# Notebook: a nanobody against a Pseudomonas acyl carrier protein

Near the end of one of the target's helices, a leucine sits between an aspartate and a threonine, an oily side chain in polar company. The target is an acyl carrier protein from Pseudomonas, and the binder is a nanobody. Poses and rankings alike came from modelling, not the bench, so every statement about binding here is a prediction. Residues are numbered sequentially along each chain.

Target sequence: MNNLESRLRDELAALLCIEPTQLSITAKFDELGVDSLIGLRFSRKVHDLTNIEIDIESVFDYPTLAQLAAFLNTLLNDSDLSAPIAEGTR

Starting nanobody: QVQLVESGGGLVQSGDSLRLSCTASGRTSGINLMGWYRQAPGKRRELVADIAVGGLITYADSVKGRFTISRDNTKDTVYLQMNSLKPEDTAVYYCNALRWVNDDDYWGKGTQVTVSS

Predicted complex (target, then binder):
């Protein structure tokens, strides 16, 4: 599966030096051992993956991979909503 | 909704270079990831390289240092520069594009790369 959630899981697992299959997408980041340094590195990976700049506090506002991926997908979907899909306007 | 057209494949000798290109057309907004997979006879299709909308690049270990993925400024075209080609690089190379929001996954028809010794 090559969706955003699984790519984020892969990136965070690498930062934590564990296998992706060991990383629960519903566990909170602090339960997974994410400290402020790992969180900062992870937010940079999020930007490199999605071109979305989130501040480090957003990782705590969406404290699981599932929640963060869902939030990021809403931001990506909003970008698509601005695409010219209204055939009557062009 | 999205069509991918590869070009640049061919027959070359060991040590040669080739450059593949892939152009996406259609409803291309929101494509978040583009890249290259390859499939040799009798083997599974494997990732070669991909590039994400934010710029993150991933390479298979077998091609690191020899292949370079890049994209143009519009993100509708990606390139794979293949240097120091080896016979084991012989495969059909497929362009892939992915939109994460709906797990939309698009594939080109593939281009043959053959590397003779």

That leucine is the target's L49. In the starting pose the binder's A52 and L56 (CDR2) and W100 (CDR3) all rested against it. Around them, D50 formed a salt bridge with the target's R7, V53 lay against T50, L98 against N2, and V101 against L76 and N77.

## CDR1 and the neighbouring loops

The first candidate carried G30H, N32Y and G54A. The backbone of G30 hydrogen-bonded to the target's D80, N32 grazed L76, and G54 lay lightly along H47 to N51. Together the replacements were predicted to be severely damaging. The model gave no trustworthy placement, so no new contacts could be read. Added bulk at all three positions may have been hard to accommodate, but the culprit cannot be isolated.

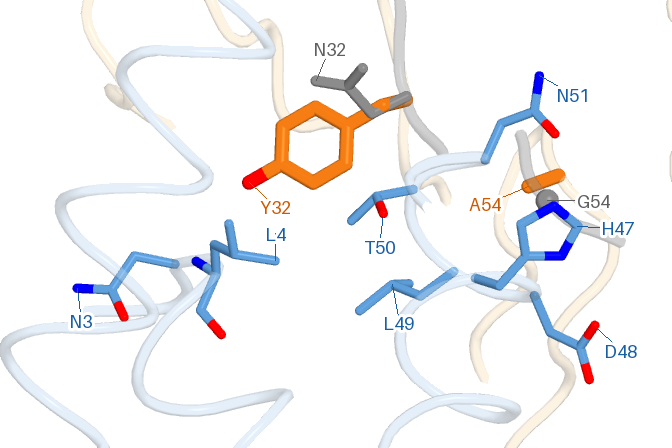
Close-up of G54A and N32Y, with old side chains gray, new ones orange, and the target's N3, L4, H47, D48, L49, T50 and N51 blue. Here and below, any dashes link polar atoms that lie close in one sampled model; the text follows the consensus of the predictions, so the two can differ.

The next candidate combined G30S, R99N and D104L. Besides G30's backbone bond, R99 in CDR3 lightly touched D80, while D104 had no steady contact. This was a better predicted binder, and all three replacements were carried forward. S30 now only grazed D80, and neither N99 nor L104 held a lasting contact. The backbone of G54 had gained a hydrogen bond with that of L49. The contacts do not show which replacement helped.

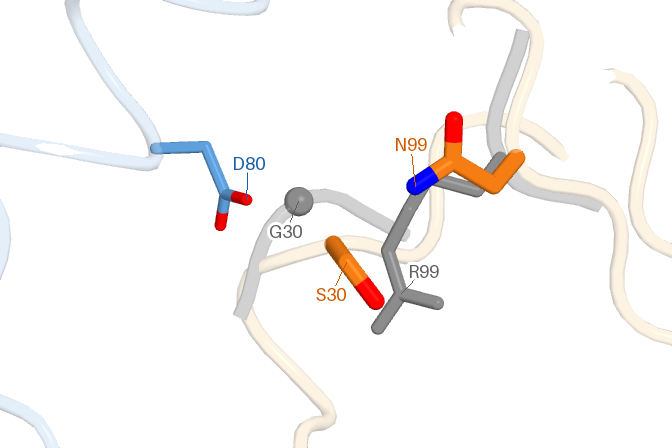
Close-up of G30S and R99N beside the target's D80.

L33F, L98F and V101L were then tried on the working design. L33 in CDR1 brushed N2 and R7, L98 lay against N2, and V101 covered L76 and N77. Computed binding went down sharply, and again the pose could not be trusted. Two added aromatic rings may have crowded the interface, though the three effects remain tangled.

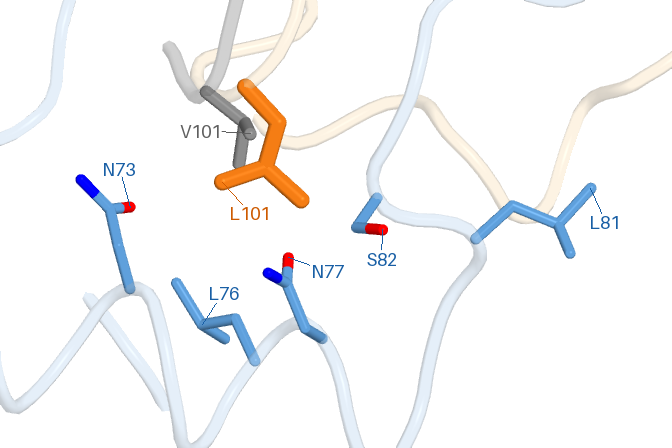
Close-up of V101L near the target's N73, L76, N77, L81 and S82.

## CDR2 over the helix end

L56R came alone. L56 lay against E11, D48 and L49, and its backbone paired with that of D48. The replacement was predicted to impair binding. R56 kept the backbone pairing and the contacts with D48 and L49, and gained a salt bridge with E11. It also sat close to R7 and K45, and repulsion between these positive charges may have outweighed the new bridge.

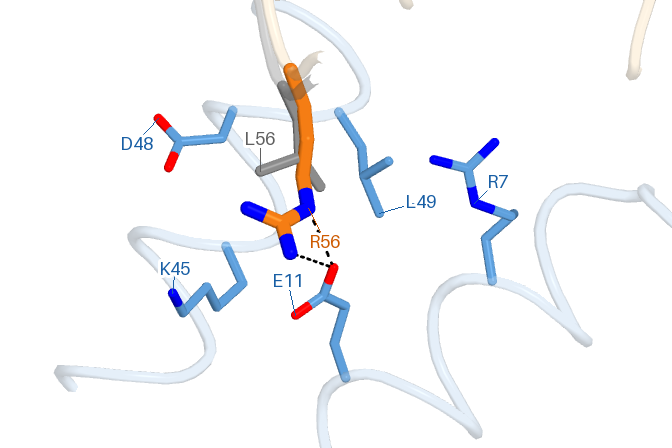
Close-up of L56R with the target's R7, E11, K45, D48 and L49.

The following candidate held R27Q, S30K and V101R. R27 grazed D80 and E87, S30 grazed D80, and V101 covered L76 and N77. The set was predicted to be tolerated, with no real change, and was not kept. Q27 and K30 had no steady contact. R101 lay along N73 and N77, its side chain hydrogen-bonding to the backbone of N73, while W100 picked up L76. The new polar contacts may have offset the lost oily one.

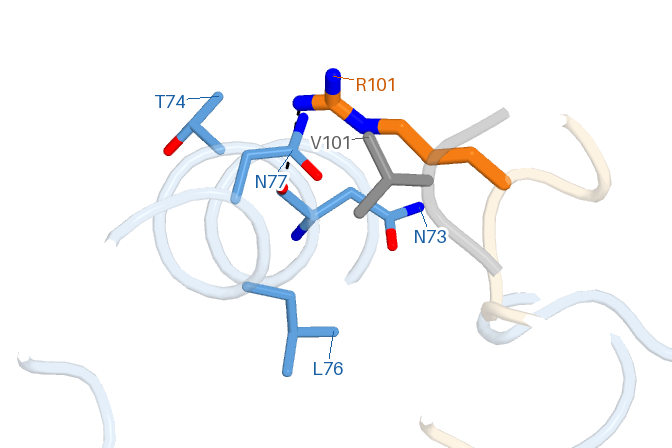
Close-up of V101R with the target's N73, T74, L76 and N77.

S30I, G54D and L98Y were introduced together. S30 still only grazed D80, G54 held its backbone bond with L49, and L98 touched N2. The combination was a much poorer predicted binder, without a reliable pose. An acid at position 54 would probably lie near the target's own D48, an unfavorable pairing of charges, but the other two replacements could share the blame.

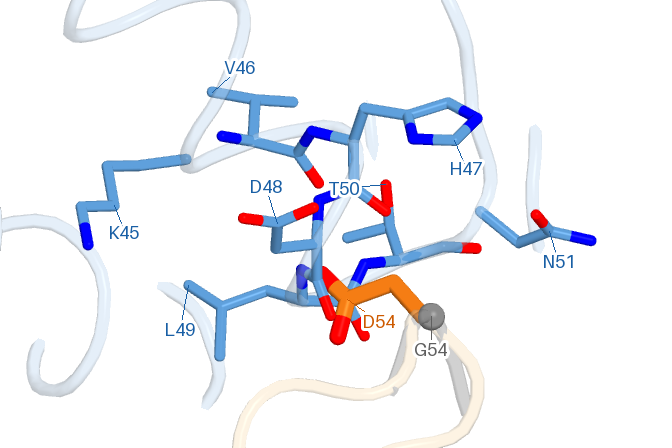
Close-up of G54D, laid onto the earlier design's pose, with the target's K45, V46, H47, D48, L49, T50 and N51.

## CDR3 beside the target's asparagines

L98Q tested the same CDR3 position alone, where L98 met N2. Computed binding went up by a large margin, and Q98 joined the working design. It lay against N3 instead of N2. Nearby, D103 now touched N2 and its side chain hydrogen-bonded to the backbone of N3, while W100 gained L76. In exchange, L56 lost E11 and W100 lost a hydrogen bond to the backbone of N2. A polar amide probably suits this asparagine-lined edge better than an oily side chain.

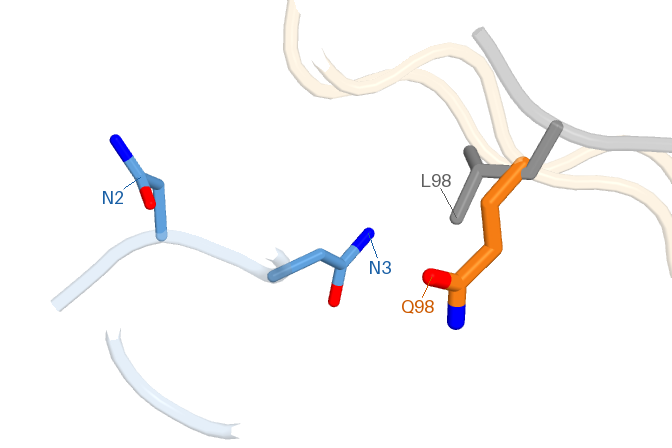
Close-up of L98Q with the target's N2 and N3.

## Position 56 against D48 and L49

Three single replacements of L56 followed, each made on the working design, where L56 touched D48 and L49 and kept its backbone pairing with D48.

L56M was predicted to be harmless, with binding essentially unchanged, and was not adopted. M56 kept those contacts and added E11 and K45. Methionine is also oily and close to leucine in size, which may be why it was accepted.

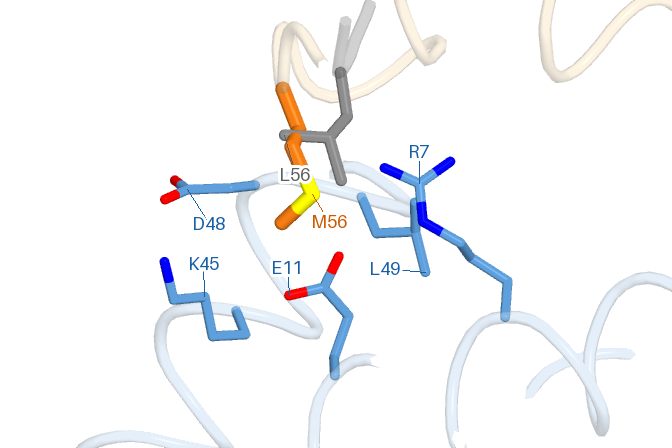
Close-up of L56M with the target's R7, E11, K45, D48 and L49.

L56F put an aromatic ring in the same place. It was predicted to be very harmful, even though F56 touched E11, D48 and L49 and kept the backbone pairing. The contacts do not explain the drop; the ring's bulk is one possible cause.

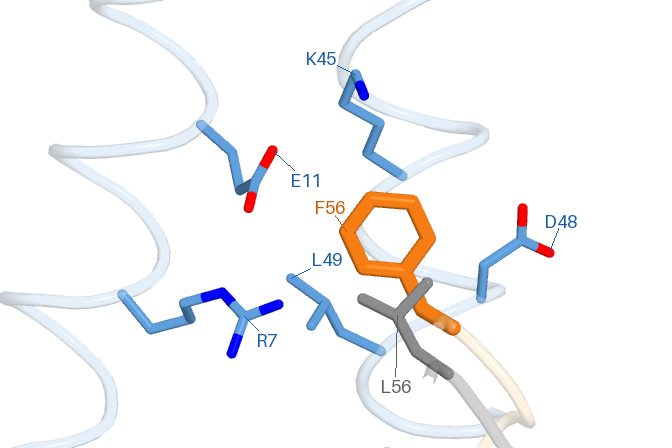
Close-up of L56F with the target's R7, E11, K45, D48 and L49.

With L56I, the side chain stayed oily but branched closer to the backbone. This was a poorer predicted binder, though by less than the phenylalanine version. Its contacts matched those of L56, so they give no reason; the change in shape may matter.

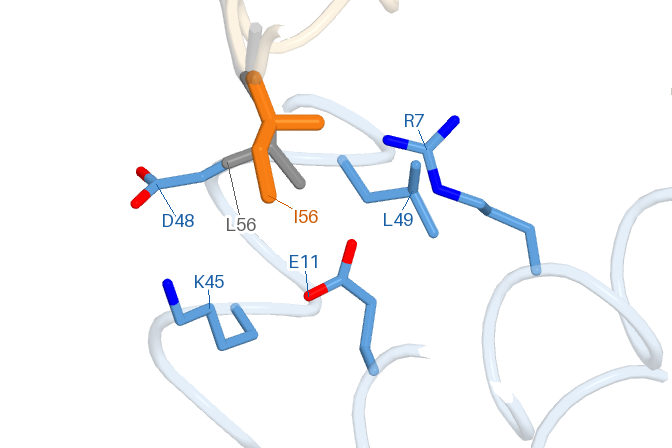
Close-up of L56I with the target's R7, E11, K45, D48 and L49.

## The far side of CDR3

L104E exchanged an oily side chain for an acid where L104 only grazed N3. Computed binding stayed level, and L104 was retained. E104 grazed N3 in the same way. With so little contact, the side chain's character probably counts for little here.

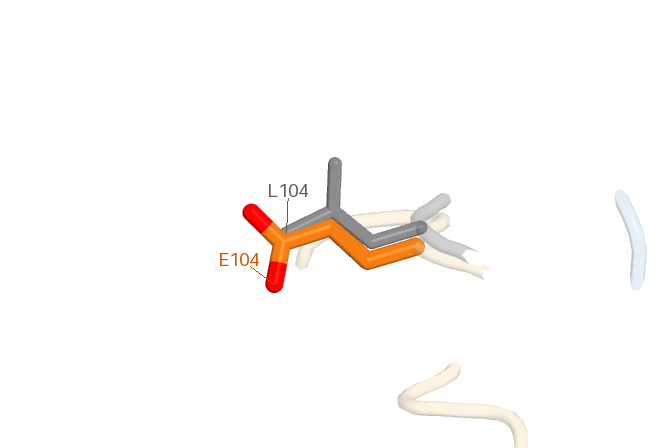
Close-up of L104E, with no target residue near enough to be drawn.

W100P removed the large aromatic side chain that lay against N3, L4, L49, T50 and L76. It was predicted to be highly damaging, and no dependable pose emerged. Proline is far smaller than tryptophan and could not cover the same surface.

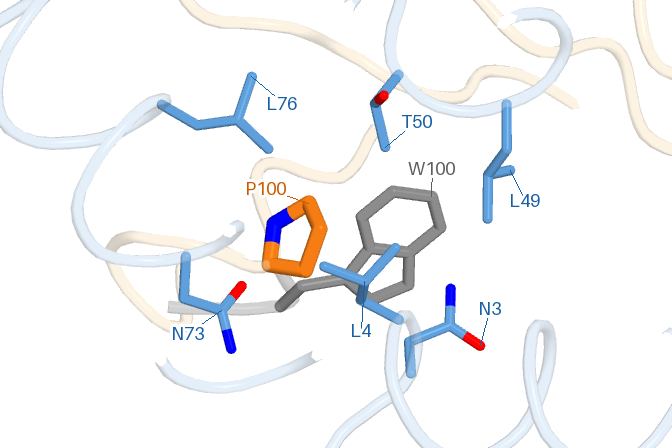
Close-up of W100P with the target's N3, L4, L49, T50, N73 and L76.

D103P replaced an acid that touched N2 and hydrogen-bonded to N3, including its backbone. The replacement was predicted to impair binding severely. P103 only brushed N2 and N3. Q98 shifted from N3 to N2, D105 gained contact and a hydrogen bond with N2, and W100 lost T50 and L76. Proline's side chain cannot form hydrogen bonds, so the loss of D103's bonds is a likely reason.

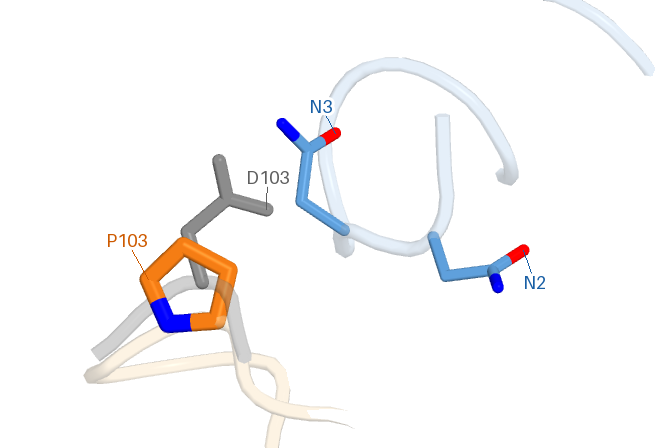
Close-up of D103P with the target's N2 and N3.

## CDR2 beside R7 and D10

T58R changed a CDR2 residue that hydrogen-bonded to R7. It was predicted to be advantageous, and R58 was carried forward. The new arginine lay against R7 despite their like charges and formed a salt bridge with D10, while L56 regained E11 and added K45. Attraction to D10 may have more than paid for the proximity to R7.

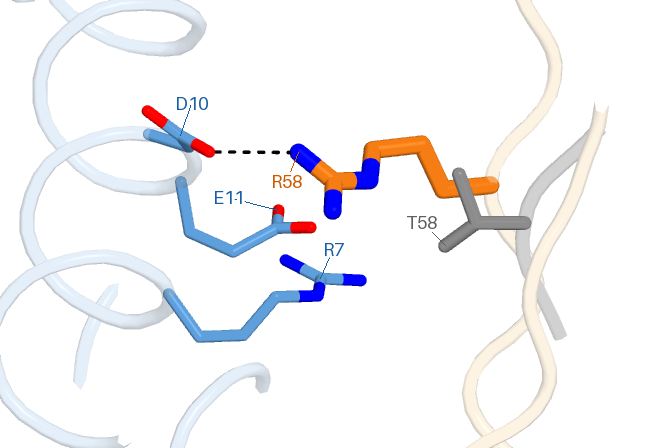
Close-up of T58R with the target's R7, D10 and E11.

S29N, D50W and L56Y arrived together. S29 touched nothing steadily, D50 held its salt bridge with R7, and L56 covered E11, K45, D48 and L49. The trio was a far poorer predicted binder. N29 grazed D80, A83, P84 and R90, and W50 lay against R7 and L49. Y56 hydrogen-bonded to E11 and kept its backbone pairing but lost K45, while R58 gained a salt bridge with E11 and moved off R7. Losing the acid opposite R7 is a plausible cause, though not an isolated one.

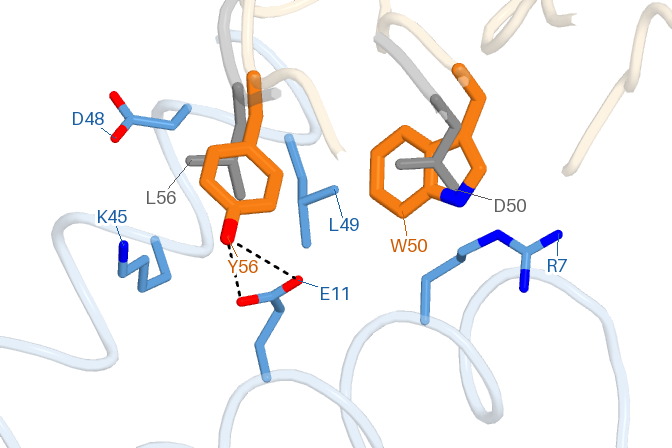
Close-up of L56Y and D50W with the target's R7, E11, K45, D48 and L49.

A52V, G54A and G55S altered the tight CDR2 turn. A52 lay against L49, while the backbones of G54 and G55 paired with those of L49 and D48. Computed binding fell heavily. V52 still touched L49, but the backbone bonds at 54, 55 and 56 were gone, and V53 and W100 no longer lay against T50. Side chains added to the glycines may have disturbed the pairing, but the three were not separated.

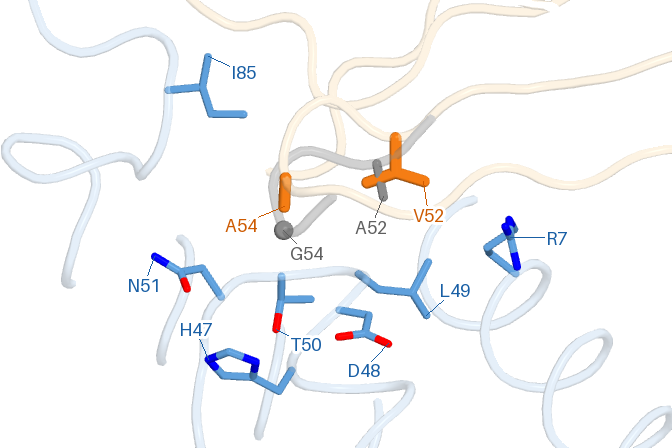
Close-up of G54A and A52V with the target's R7, H47, D48, L49, T50, N51 and I85.

## W100 across the two helices

R27N, S29K and W100Y formed the next candidate. R27 and S29 had no steady contact, whereas W100 spanned N3, L4, L49, T50 and L76. The set was predicted to be strongly harmful. N27 and K29 remained without steady contact. Y100 kept N3, L4, T50 and L76, and its side chain hydrogen-bonded to the backbone of L49 instead of lying against the leucine. G54's backbone bond moved from L49 to D48. Tyrosine's smaller aromatic surface may be the reason, although the other two changes were present as well.

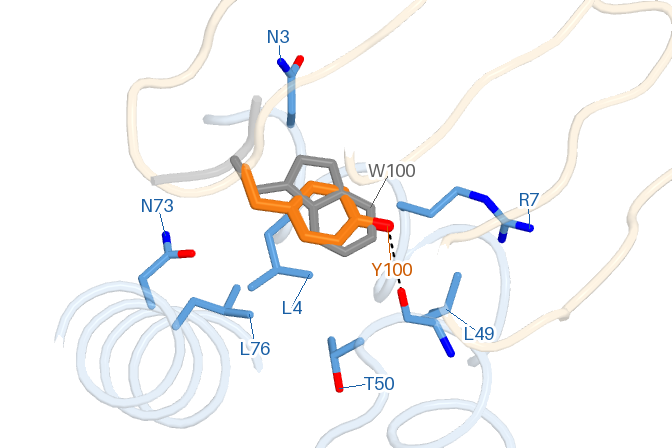
Close-up of W100Y with the target's N3, L4, R7, L49, T50, N73 and L76.

The working design therefore stood as the overall best, carrying G30S, T58R, L98Q, R99N and D104L. It was a far better predicted binder than the starting nanobody.

Best design: QVQLVESGGGLVQSGDSLRLSCTASGRTSSINLMGWYRQAPGKRRELVADIAVGGLIRYADSVKGRFTISRDNTKDTVYLQMNSLKPEDTAVYYCNAQNWVNDLDYWGKGTQVTVSS

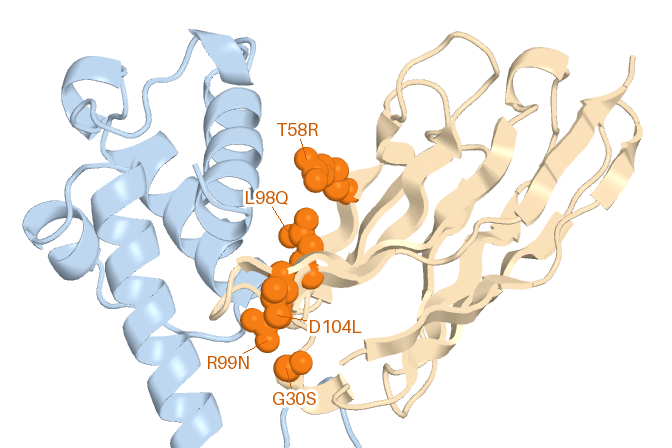
The whole final complex, target pale blue and binder pale orange, with the side chains that differ from the start shown as orange spheres.

## What this target wants from a binder

The predictions favor a broad aromatic side chain at position 100, reaching L49 and its surroundings. Tryptophan served best; proline was badly damaging alone, and tyrosine appeared only in a poor combination. At 56 they favor a flexible oily side chain, leucine or methionine, over arginine, isoleucine or phenylalanine.

Beside the target's N2 and N3, they favor polar groups: glutamine at 98 and aspartate at 103. Phenylalanine and tyrosine at 98 occurred only in poor combinations, so their own effects are unknown.

Charge deserves care around R7. Arginine at 58 was favored, with D10 in reach, whereas arginine at 56 was not. Keeping D50 opposite R7 looks prudent, as does keeping glycine at 54 and 55, but those positions were altered only within groups.

Elsewhere there seems to be more freedom. Position 104 accepted leucine or glutamate equally, and 101 accepted arginine within a neutral set. Serine at 30 and asparagine at 99 came with a predicted gain whose source remains unresolved.